# Mutating a minibinder against phosphoribosyl-ATP pyrophosphatase

The target is a bacterial phosphoribosyl-ATP pyrophosphatase.

Target sequence: MGVSKKLTKKDYKFLIELEELLYERKEDMPKGSYTTSMYKKGLDKIAQKVGEEAVETVIASKNEGDGETIAEAADLMFHLMLLLAEKEIPMHKVIKLLRKRHSKGDHKHIGE

Starting binder sequence: MTPAEIEAEARRIVADPVIRNAVYAFHLIFHPESGLTAEQLAAFNDEEALVIVRAFLRQRSRDREEMERYGFEEGF

Structure prediction before any mutation:
Amino acid sequence: MGVSKKLTKKDYKFLIELEELLYERKEDMPKGSYTTSMYKKGLDKIAQKVGEEAVETVIASKNEGDGETIAEAADLMFHLMLLLAEKEIPMHKVIKLLRKRHSKGDHKHIGE
Amino acid sequence: MTPAEIEAEARRIVADPVIRNAVYAFHLIFHPESGLTAEQLAAFNDEEALVIVRAFLRQRSRDREEMERYGFEEGF
């Protein structure tokens, strides 16, 4: 297998670009866009989609192969980013908290 | 999903308490209008559980059709 098992620079760049797109769609509201339809429906529907995709990911994880889990994880990631954008929470703040939690765990393991 | 695919998937979900209970949790959170409680769902037999799981899968199928109609697979 020649396929890389590591995230690439293009992968990280796309997450940045996707977040930017989701914020632009809040302002532009283009016709025929799924994001437009979800923003029009509002936070309750967006939150429901996050829940739905999380359940689908759980279901897929207990099934054969990787494909279903990848698809549902992608949908879950998208809808979580959409929910954050709806609430105007930058993804950077979520990542910063995860990094802070990691640093605290390393401190405790080191001997404090 | 076709009706046959929904039925097969629903039976697979009902047979596994972990994924069945994930669907129950979704129902409790997002469909409180049903009036069902966690205690009632926990007591459901397989045929009762299938009703809940089929409804979840049908809603998923409808949502998937909407996503496709609005170009989710082609640039969101």

All structures and effects on binding described here are computational predictions, not measurements.

## I13L + F26I + F30D + M67L

In the starting binder, Ile13 rests on target Ile59 and Met67 on target Tyr34, while Phe26 and Phe30 together cover the target helix from Ala47 to Val55. Changing all four is predicted to destabilize the complex severely, and the model cannot place the binder reliably. Removing both rings from that helix is a plausible cause, although no mutation is isolated here.

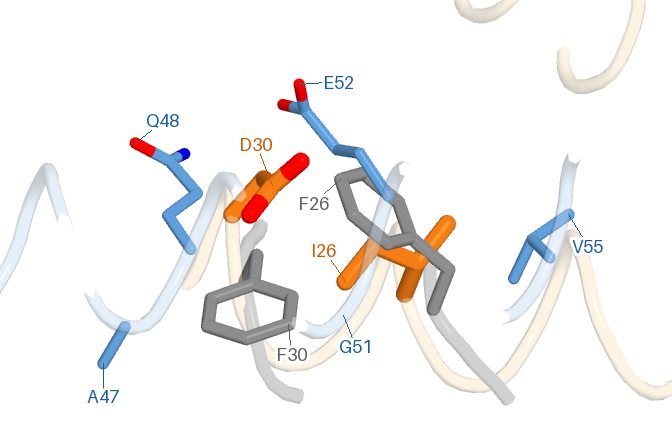
F26I and F30D beside target Ala47, Gln48, Gly51, Glu52 and Val55, with old side chains gray, new ones orange and target residues blue. Throughout, dashed lines are the polar contacts of just the one model drawn; some don't hold up in repeat predictions, and the text doesn't count them.

## E9F + A22D + H31Y + F56W

Binder Phe56 lies against target Glu52, Val55 and Glu56. Glu9 grazes target Ile59, Ala22 grazes target Val55 and Val58, and His31 has no consistent partner. The prediction is a large destabilization, with no dependable binding geometry. Tryptophan may be too bulky, or aspartate unwelcome beside the valines; this variant cannot distinguish them.

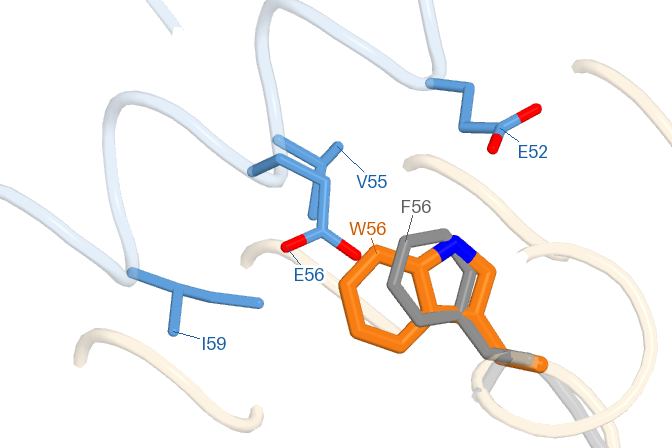
F56W laid onto the earlier design's pose, with target Glu52, Val55, Glu56 and Ile59.

## F76L

The binder's terminal Phe76 contacts target Leu18 and Phe78, and its backbone hydrogen-bonds to target Arg25, Ser33, Tyr34 and Thr35. Leucine here is predicted to destabilize the complex. It keeps Phe78 and trades Leu18 for Phe14, but the backbone bonds disappear, as does the one between binder Tyr70 and target Tyr34. The ring probably seats the tail so that its main chain can pair with the target.

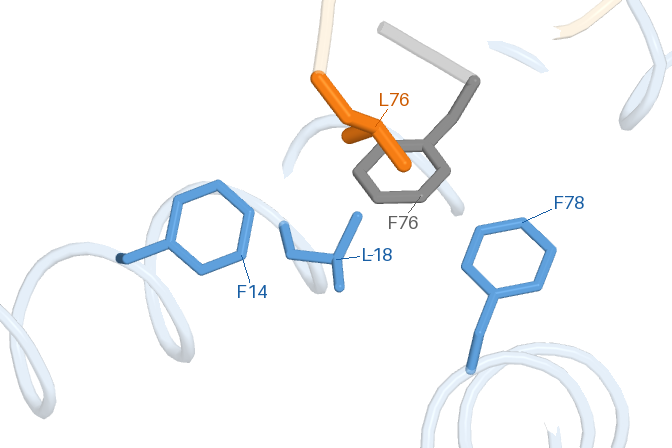
F76L with the old binder laid onto the new pose, beside target Phe14, Leu18 and Phe78.

## F72L

Binder Phe72, in the same tail, sits against target Tyr34 and Phe78. A sharp loss of stability is predicted for the leucine variant, whose position on the target becomes uncertain. Leucine is still hydrophobic, so these aromatic neighbours seem to need a ring's broad, flat face.

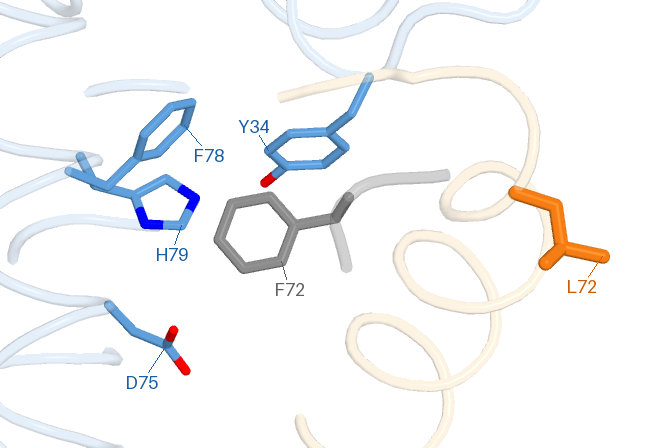
F72L laid onto the earlier design's pose, with target Tyr34, Asp75, Phe78 and His79.

## M67Y

Met67, on the binder's fourth helix, leans on target Tyr34. Tyrosine in its place is predicted to destabilize the complex greatly. There is no trustworthy pose to inspect, but a rigid ring may not fit where flexible methionine does.

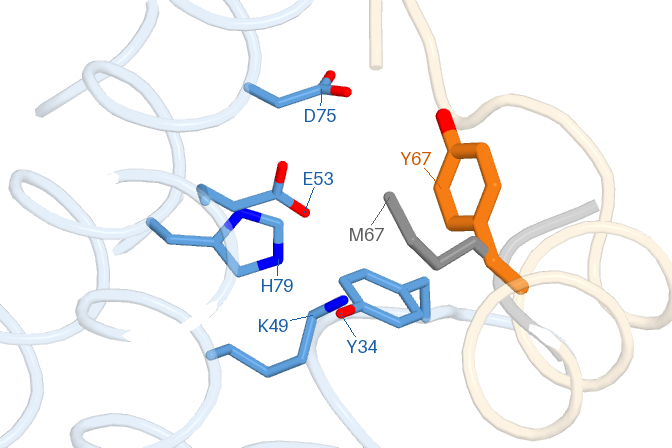
M67Y with target Tyr34, Lys49, Glu53, Asp75 and His79.

## E9Q + D63A + E66A + F72Y

Binder Asp63 forms salt bridges with target Lys45 and Lys49, and Glu66 with target Lys41. Glu9 skims target Ile59, and Phe72 meets target Tyr34 and Phe78. Together, the mutations are predicted to destabilize the complex heavily, leaving the docking unresolved. Withdrawing the acids from those lysines could explain this, and the effect of Tyr72 cannot be read separately.

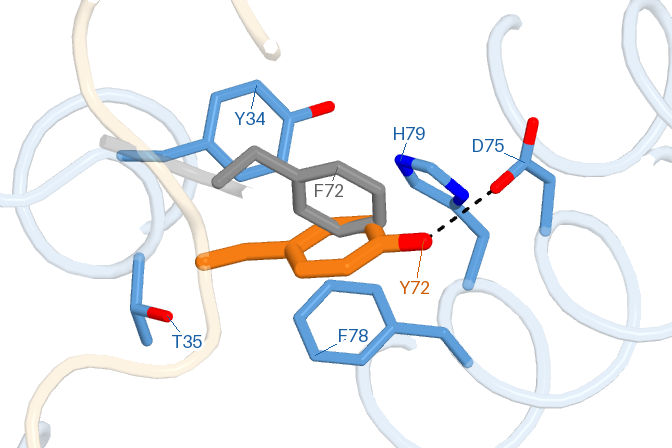
F72Y with target Tyr34, Thr35, Asp75, Phe78 and His79.

## F26N

Phe26, on the binder's second helix, spans target Gln48, Gly51, Glu52 and Val55. With asparagine, the predicted complex is less stable. Asn26 reaches only Val55, binder Phe56 and Arg60 stop packing against target Glu52, and Arg60 loses its salt bridge to target Asp75. Glycine leaves a hollow on a helix surface, and filling it with a ring probably steadies the neighbouring contacts too.

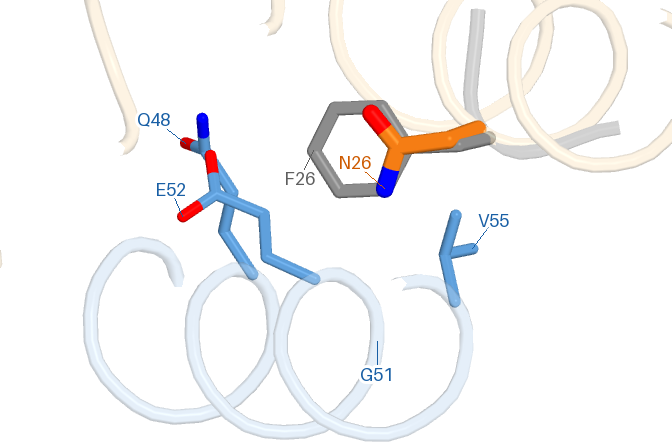
F26N with target Gln48, Gly51, Glu52 and Val55.

## R60E

Binder Arg60 pairs with an acidic cluster on the target: Glu52, Glu53, Glu56, Glu72 and Asp75. Reversing its charge is predicted to destabilize the complex. Glu60 still lies against Glu52 and Glu56, but now faces like charges, and binder Tyr70, Gly75 and Phe76 each lose a backbone hydrogen bond. Repulsion likely shifts the fourth helix and the tail beyond it.

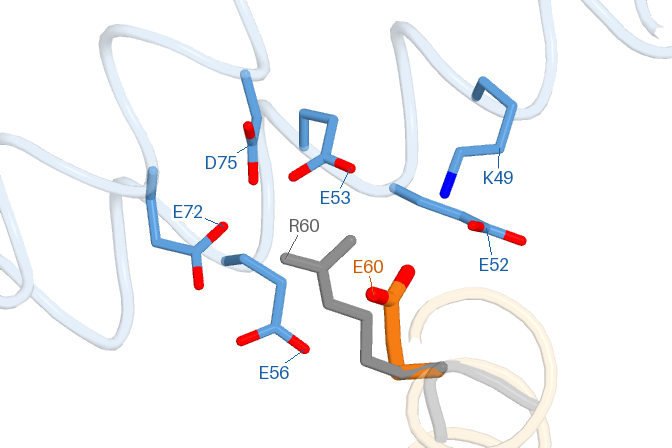
R60E among target Lys49, Glu52, Glu53, Glu56, Glu72 and Asp75.

## A22L + F26H

Binder Ala22 only brushes target Val55 and Val58, one turn from where Phe26 covers target Gly51. This pair brings a large predicted destabilization and no well-defined complex. Leucine may crowd the valines, or the smaller, more polar histidine may cover the helix poorly.

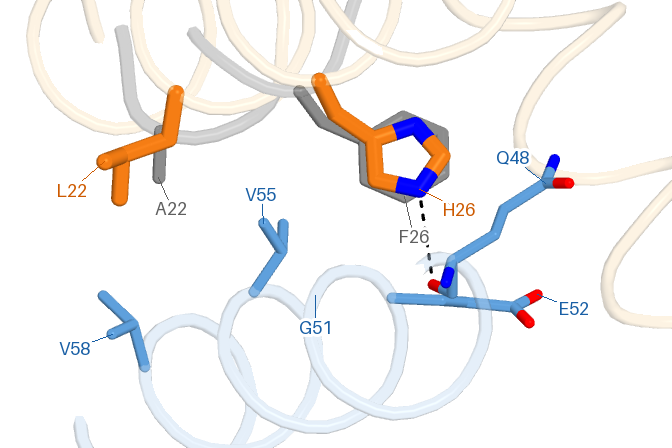
F26H and A22L with target Gln48, Gly51, Glu52, Val55 and Val58.

## F72Y

This variant changes only binder Phe72, the ring against target Tyr34 and Phe78. The added hydroxyl is predicted to stabilize the complex, and the variant becomes the working design. Tyr72 keeps both aromatic partners, touches target Asp75 and His79, and hydrogen-bonds to Asp75. Tyrosine seems suited to an aromatic site with a polar rim. The earlier loss involving F72Y therefore probably came from the accompanying mutations.

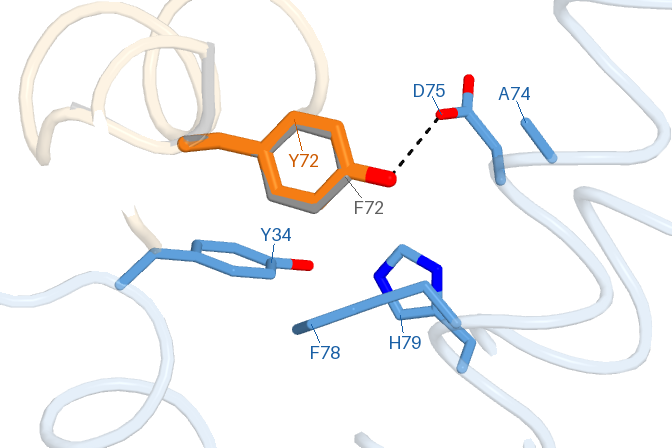
F72Y with target Tyr34, Ala74, Asp75, Phe78 and His79.

## I13L + A22K + R60I + D63V

Binder Arg60 engages the target's acidic cluster and Asp63 its Lys45 and Lys49. Ile13 contacts target Ile59, and Ala22 sits just at the edge of the target valines. Relative to the working design, the set is predicted to be strongly destabilizing, and no credible pose emerges. Isoleucine and valine cannot form salt bridges, which is a likely explanation, though Leu13 and Lys22 may contribute.

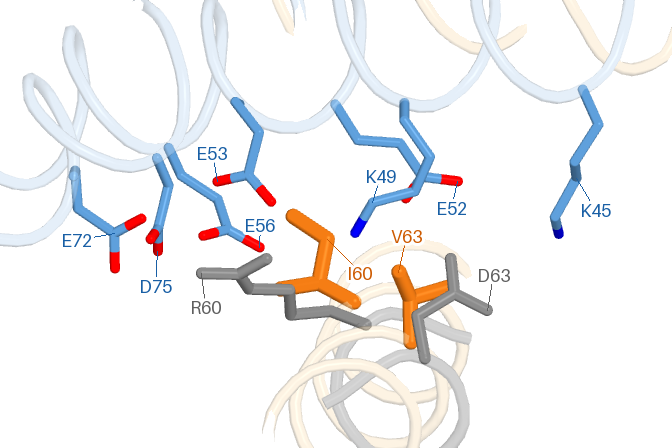
R60I and D63V with target Lys45, Lys49, Glu52, Glu53, Glu56, Glu72 and Asp75.

## I19L + F26Y

Binder Ile19 nestles against target Val58, Ile59 and Lys62, and Phe26 lies over target Gly51 and its neighbours. The two mutations are predicted to stabilize the complex, and both join Tyr72 in the working design. Leu19 keeps the same partners. Tyr26 retains the ring's contacts and adds a hydrogen bond to target Gln48, while binder Asp63 settles against target Glu52. The new bond is an attractive explanation, but leucine's share is unknown.

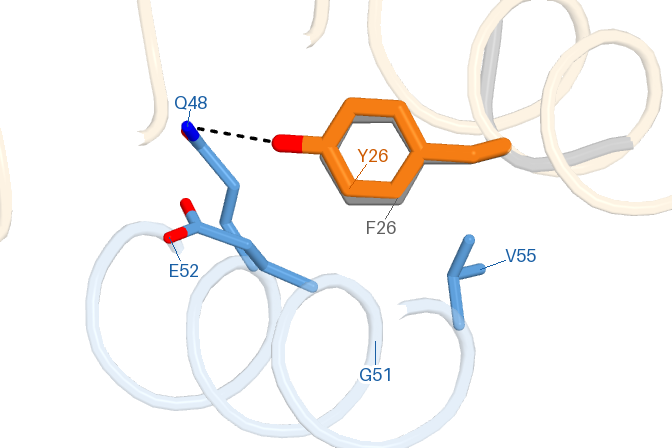
F26Y with target Gln48, Gly51, Glu52 and Val55.

## R64M + Y72F

Both binder residues engage target Asp75, Arg64 through a salt bridge and Tyr72 through a hydrogen bond. Predicted stability falls steeply when they are changed together. Met64 finds no lasting partner, and Phe72 keeps only target Tyr34 and Phe78. Binder Phe76 picks up target Phe14, but the backbone pairing with target Tyr34 and Thr35 is lost. Since tyrosine helped on its own, removing its hydroxyl probably accounts for part of the damage.

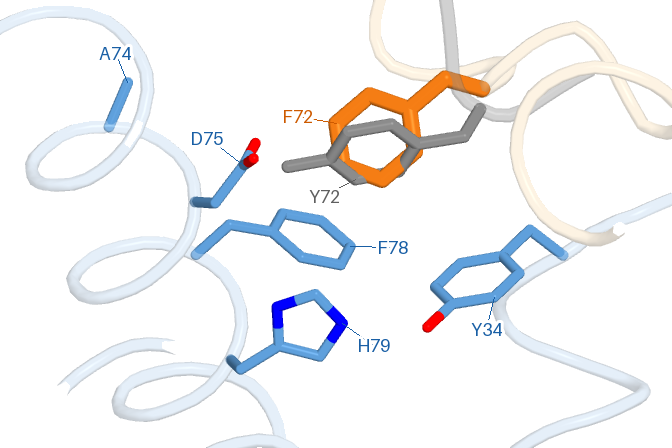
Y72F with target Tyr34, Ala74, Asp75, Phe78 and His79.

## E9P + D63Y

Binder Glu9 makes glancing contact with target Ile59, while Asp63 bridges target Lys45 and Lys49 and touches Glu52. The variant is predicted to destabilize the complex substantially. Pro9 has no regular target contact. Tyr63 hydrogen-bonds to Lys45 and rests on Lys49 and Glu52, but offers the lysines no countercharge. Proline may also disturb the binder's first helix, so either mutation could be responsible.

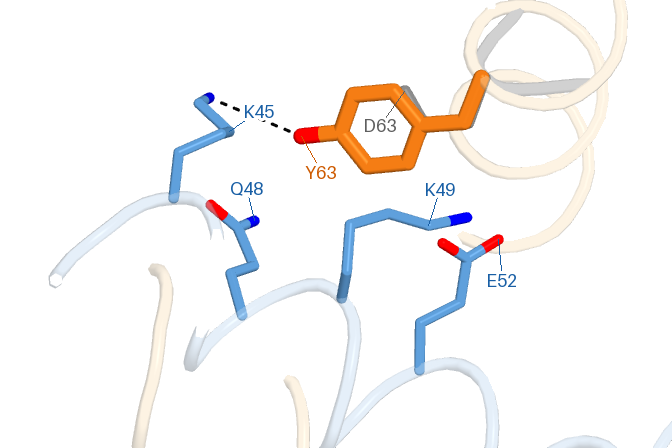
D63Y with target Lys45, Gln48, Lys49 and Glu52.

## Y26A

Binder Tyr26 covers target Gly51, Glu52 and Val55 and hydrogen-bonds to Gln48. Cutting it back to alanine is predicted to destabilize the complex. Ala26 scarcely reaches Val55. Binder Phe30 loses target Ala47, Phe56 exchanges target Glu52 for Ile59, and Asp63 releases target Lys45. As with asparagine, the effects spread, suggesting that a large ring here organizes the surrounding interface.

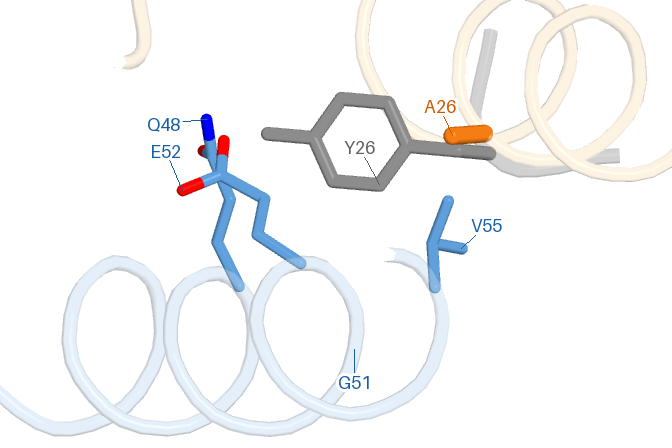
Y26A with target Gln48, Gly51, Glu52 and Val55.

## Y26H + A42D + Y70F + Y72L

Binder Tyr26 and Tyr72 hydrogen-bond to target Gln48 and Asp75, respectively. Tyr70 lies along target Gly32, Ser33, Tyr34 and Ser37, and Ala42 makes no persistent contact. A major destabilization is predicted, and the binder has no reliable placement. Leucine at 72 was already costly alone, making it the leading suspect; the other mutations cannot be judged individually.

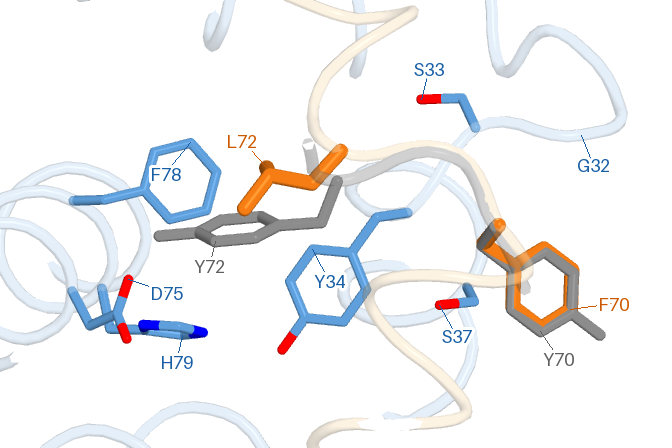
Y70F and Y72L with target Gly32, Ser33, Tyr34, Ser37, Asp75, Phe78 and His79.

## E9K + I13V + R64M + Y70L

Binder Glu9 lightly touches target Ile59, and Ile13 sits against it. Arg64 pairs with target Asp75, while Tyr70 follows the target from Gly32 to Ser37, bonding backbone to backbone with Tyr34. This combination is predicted to stabilize the complex, so all four mutations enter the working design.

Lys9 gains a salt bridge to target Glu56, and Val13 keeps Ile59. Leu70 holds Gly32, Tyr34 and the backbone bond. Met64 only skims Asp75, and binder Glu66 loses target Lys41. Placing a positive charge near Glu56 may drive the gain, but that is not isolated. In this setting, neither Arg64 nor a ring at 70 appears essential.

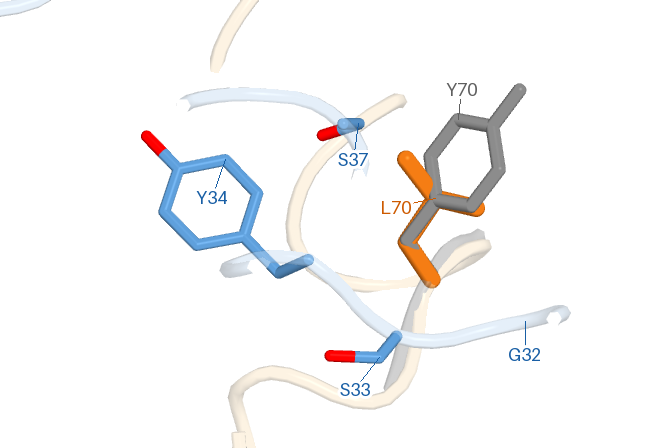
Y70L with target Gly32, Ser33, Tyr34 and Ser37.

## L19R + Y72Q

Binder Leu19 contacts target Val58, Ile59 and Lys62, and Tyr72 contacts target Tyr34, Asp75 and Phe78. The complex is predicted to be far less stable with these replacements. Arg19 hydrogen-bonds to target Asn63 and the backbone of Ile59 and Lys62, but gives up Val58. Gln72 makes no sustained contact, and the binder's tail lets go of target Arg25. The new polar bonds, and the return of binder Glu66 to target Lys41, apparently cannot compensate for the lost ring and hydrophobic packing.

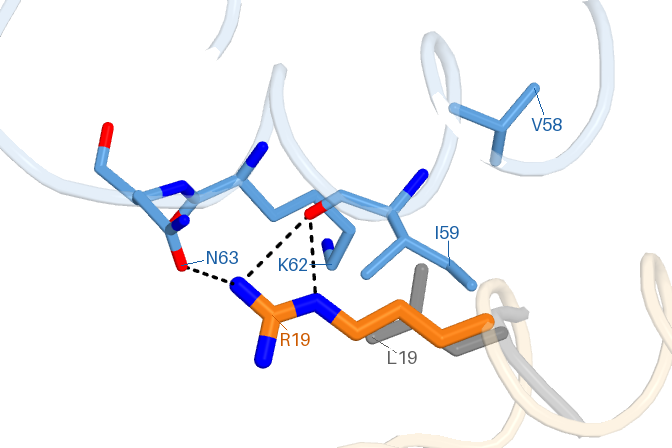
L19R with target Val58, Ile59, Lys62 and Asn63.

## R12H + A22D

In the working design, Arg12 hydrogen-bonds to target Asn63, and Ala22 just reaches target Val55 and Val58. These mutations are predicted to destabilize the complex by a wide margin. His12 retains only faint contact with Asn63, while Asp22 presses against Val58. Small gains appear elsewhere, but binder Asp16 stops packing against target Lys62 and Leu70 loses its backbone bond to target Tyr34. A carboxylate against valine is probably costly, though the lost Arg12 bond may matter too.

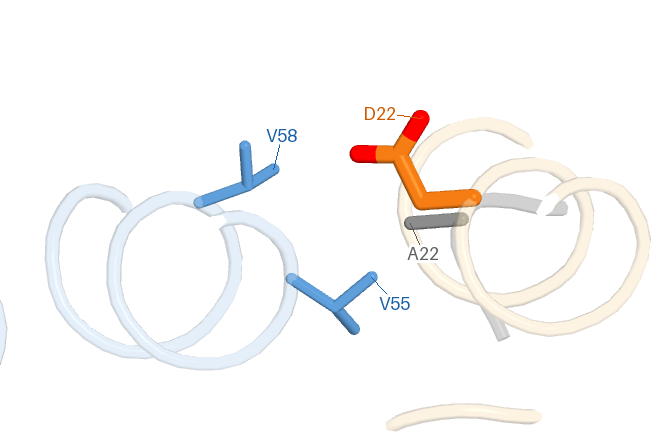
A22D with target Val55 and Val58.

## What this target wants from a binder

The best design carries E9K + I13V + I19L + F26Y + R64M + Y70L + F72Y. It is predicted to form a much more stable complex than the starting binder, with a confidently modelled interface.

Final binder sequence: MTPAEIEAKARRVVADPVLRNAVYAYHLIFHPESGLTAEQLAAFNDEEALVIVRAFLRQRSRDMEEMERLGYEEGF

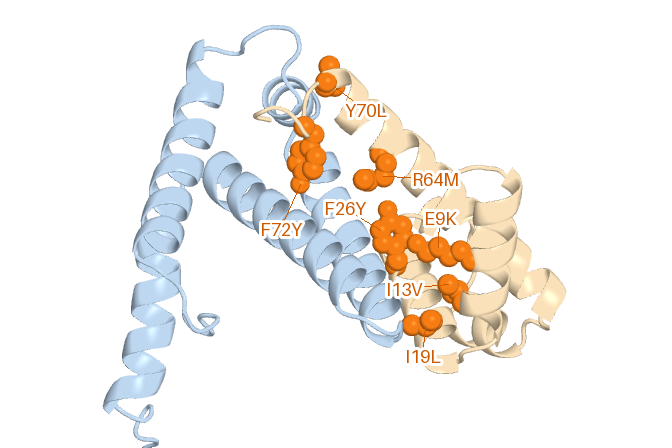
The final complex, with the target pale blue, the binder pale orange and side chains that differ from the start as orange spheres.

Along the target helix from Ala47 to Lys62, the predictions favor a large ring at binder position 26, covering target Gly51; tyrosine can also bond to Gln48. Binder Phe30 and Phe56 extend this cover, and aliphatic residues at 13 and 19 meet the patch around target Ile59, although none of these is tested alone. Position 22 seems best left small, since every variant enlarging it fares badly, always alongside other mutations.

The predictions also favor complementary charges. Binder Arg60 faces the target's acidic cluster, with Lys9 reaching its Glu56. On less direct evidence, binder Asp63 should stay acidic for target Lys45 and Lys49.

In the binder's tail, the preference is for tyrosine at 72, joining target Tyr34 and Phe78 to Asp75, and phenylalanine at 76, which appears to support backbone bonding to target Arg25 and Ser33 through Thr35. Methionine suits position 67, while 70 accepts leucine with its backbone bond intact.

The clearest things to avoid, by these predictions, are small side chains at 26, an acid at 60, tyrosine at 67, and leucine in place of the rings at 72 or 76.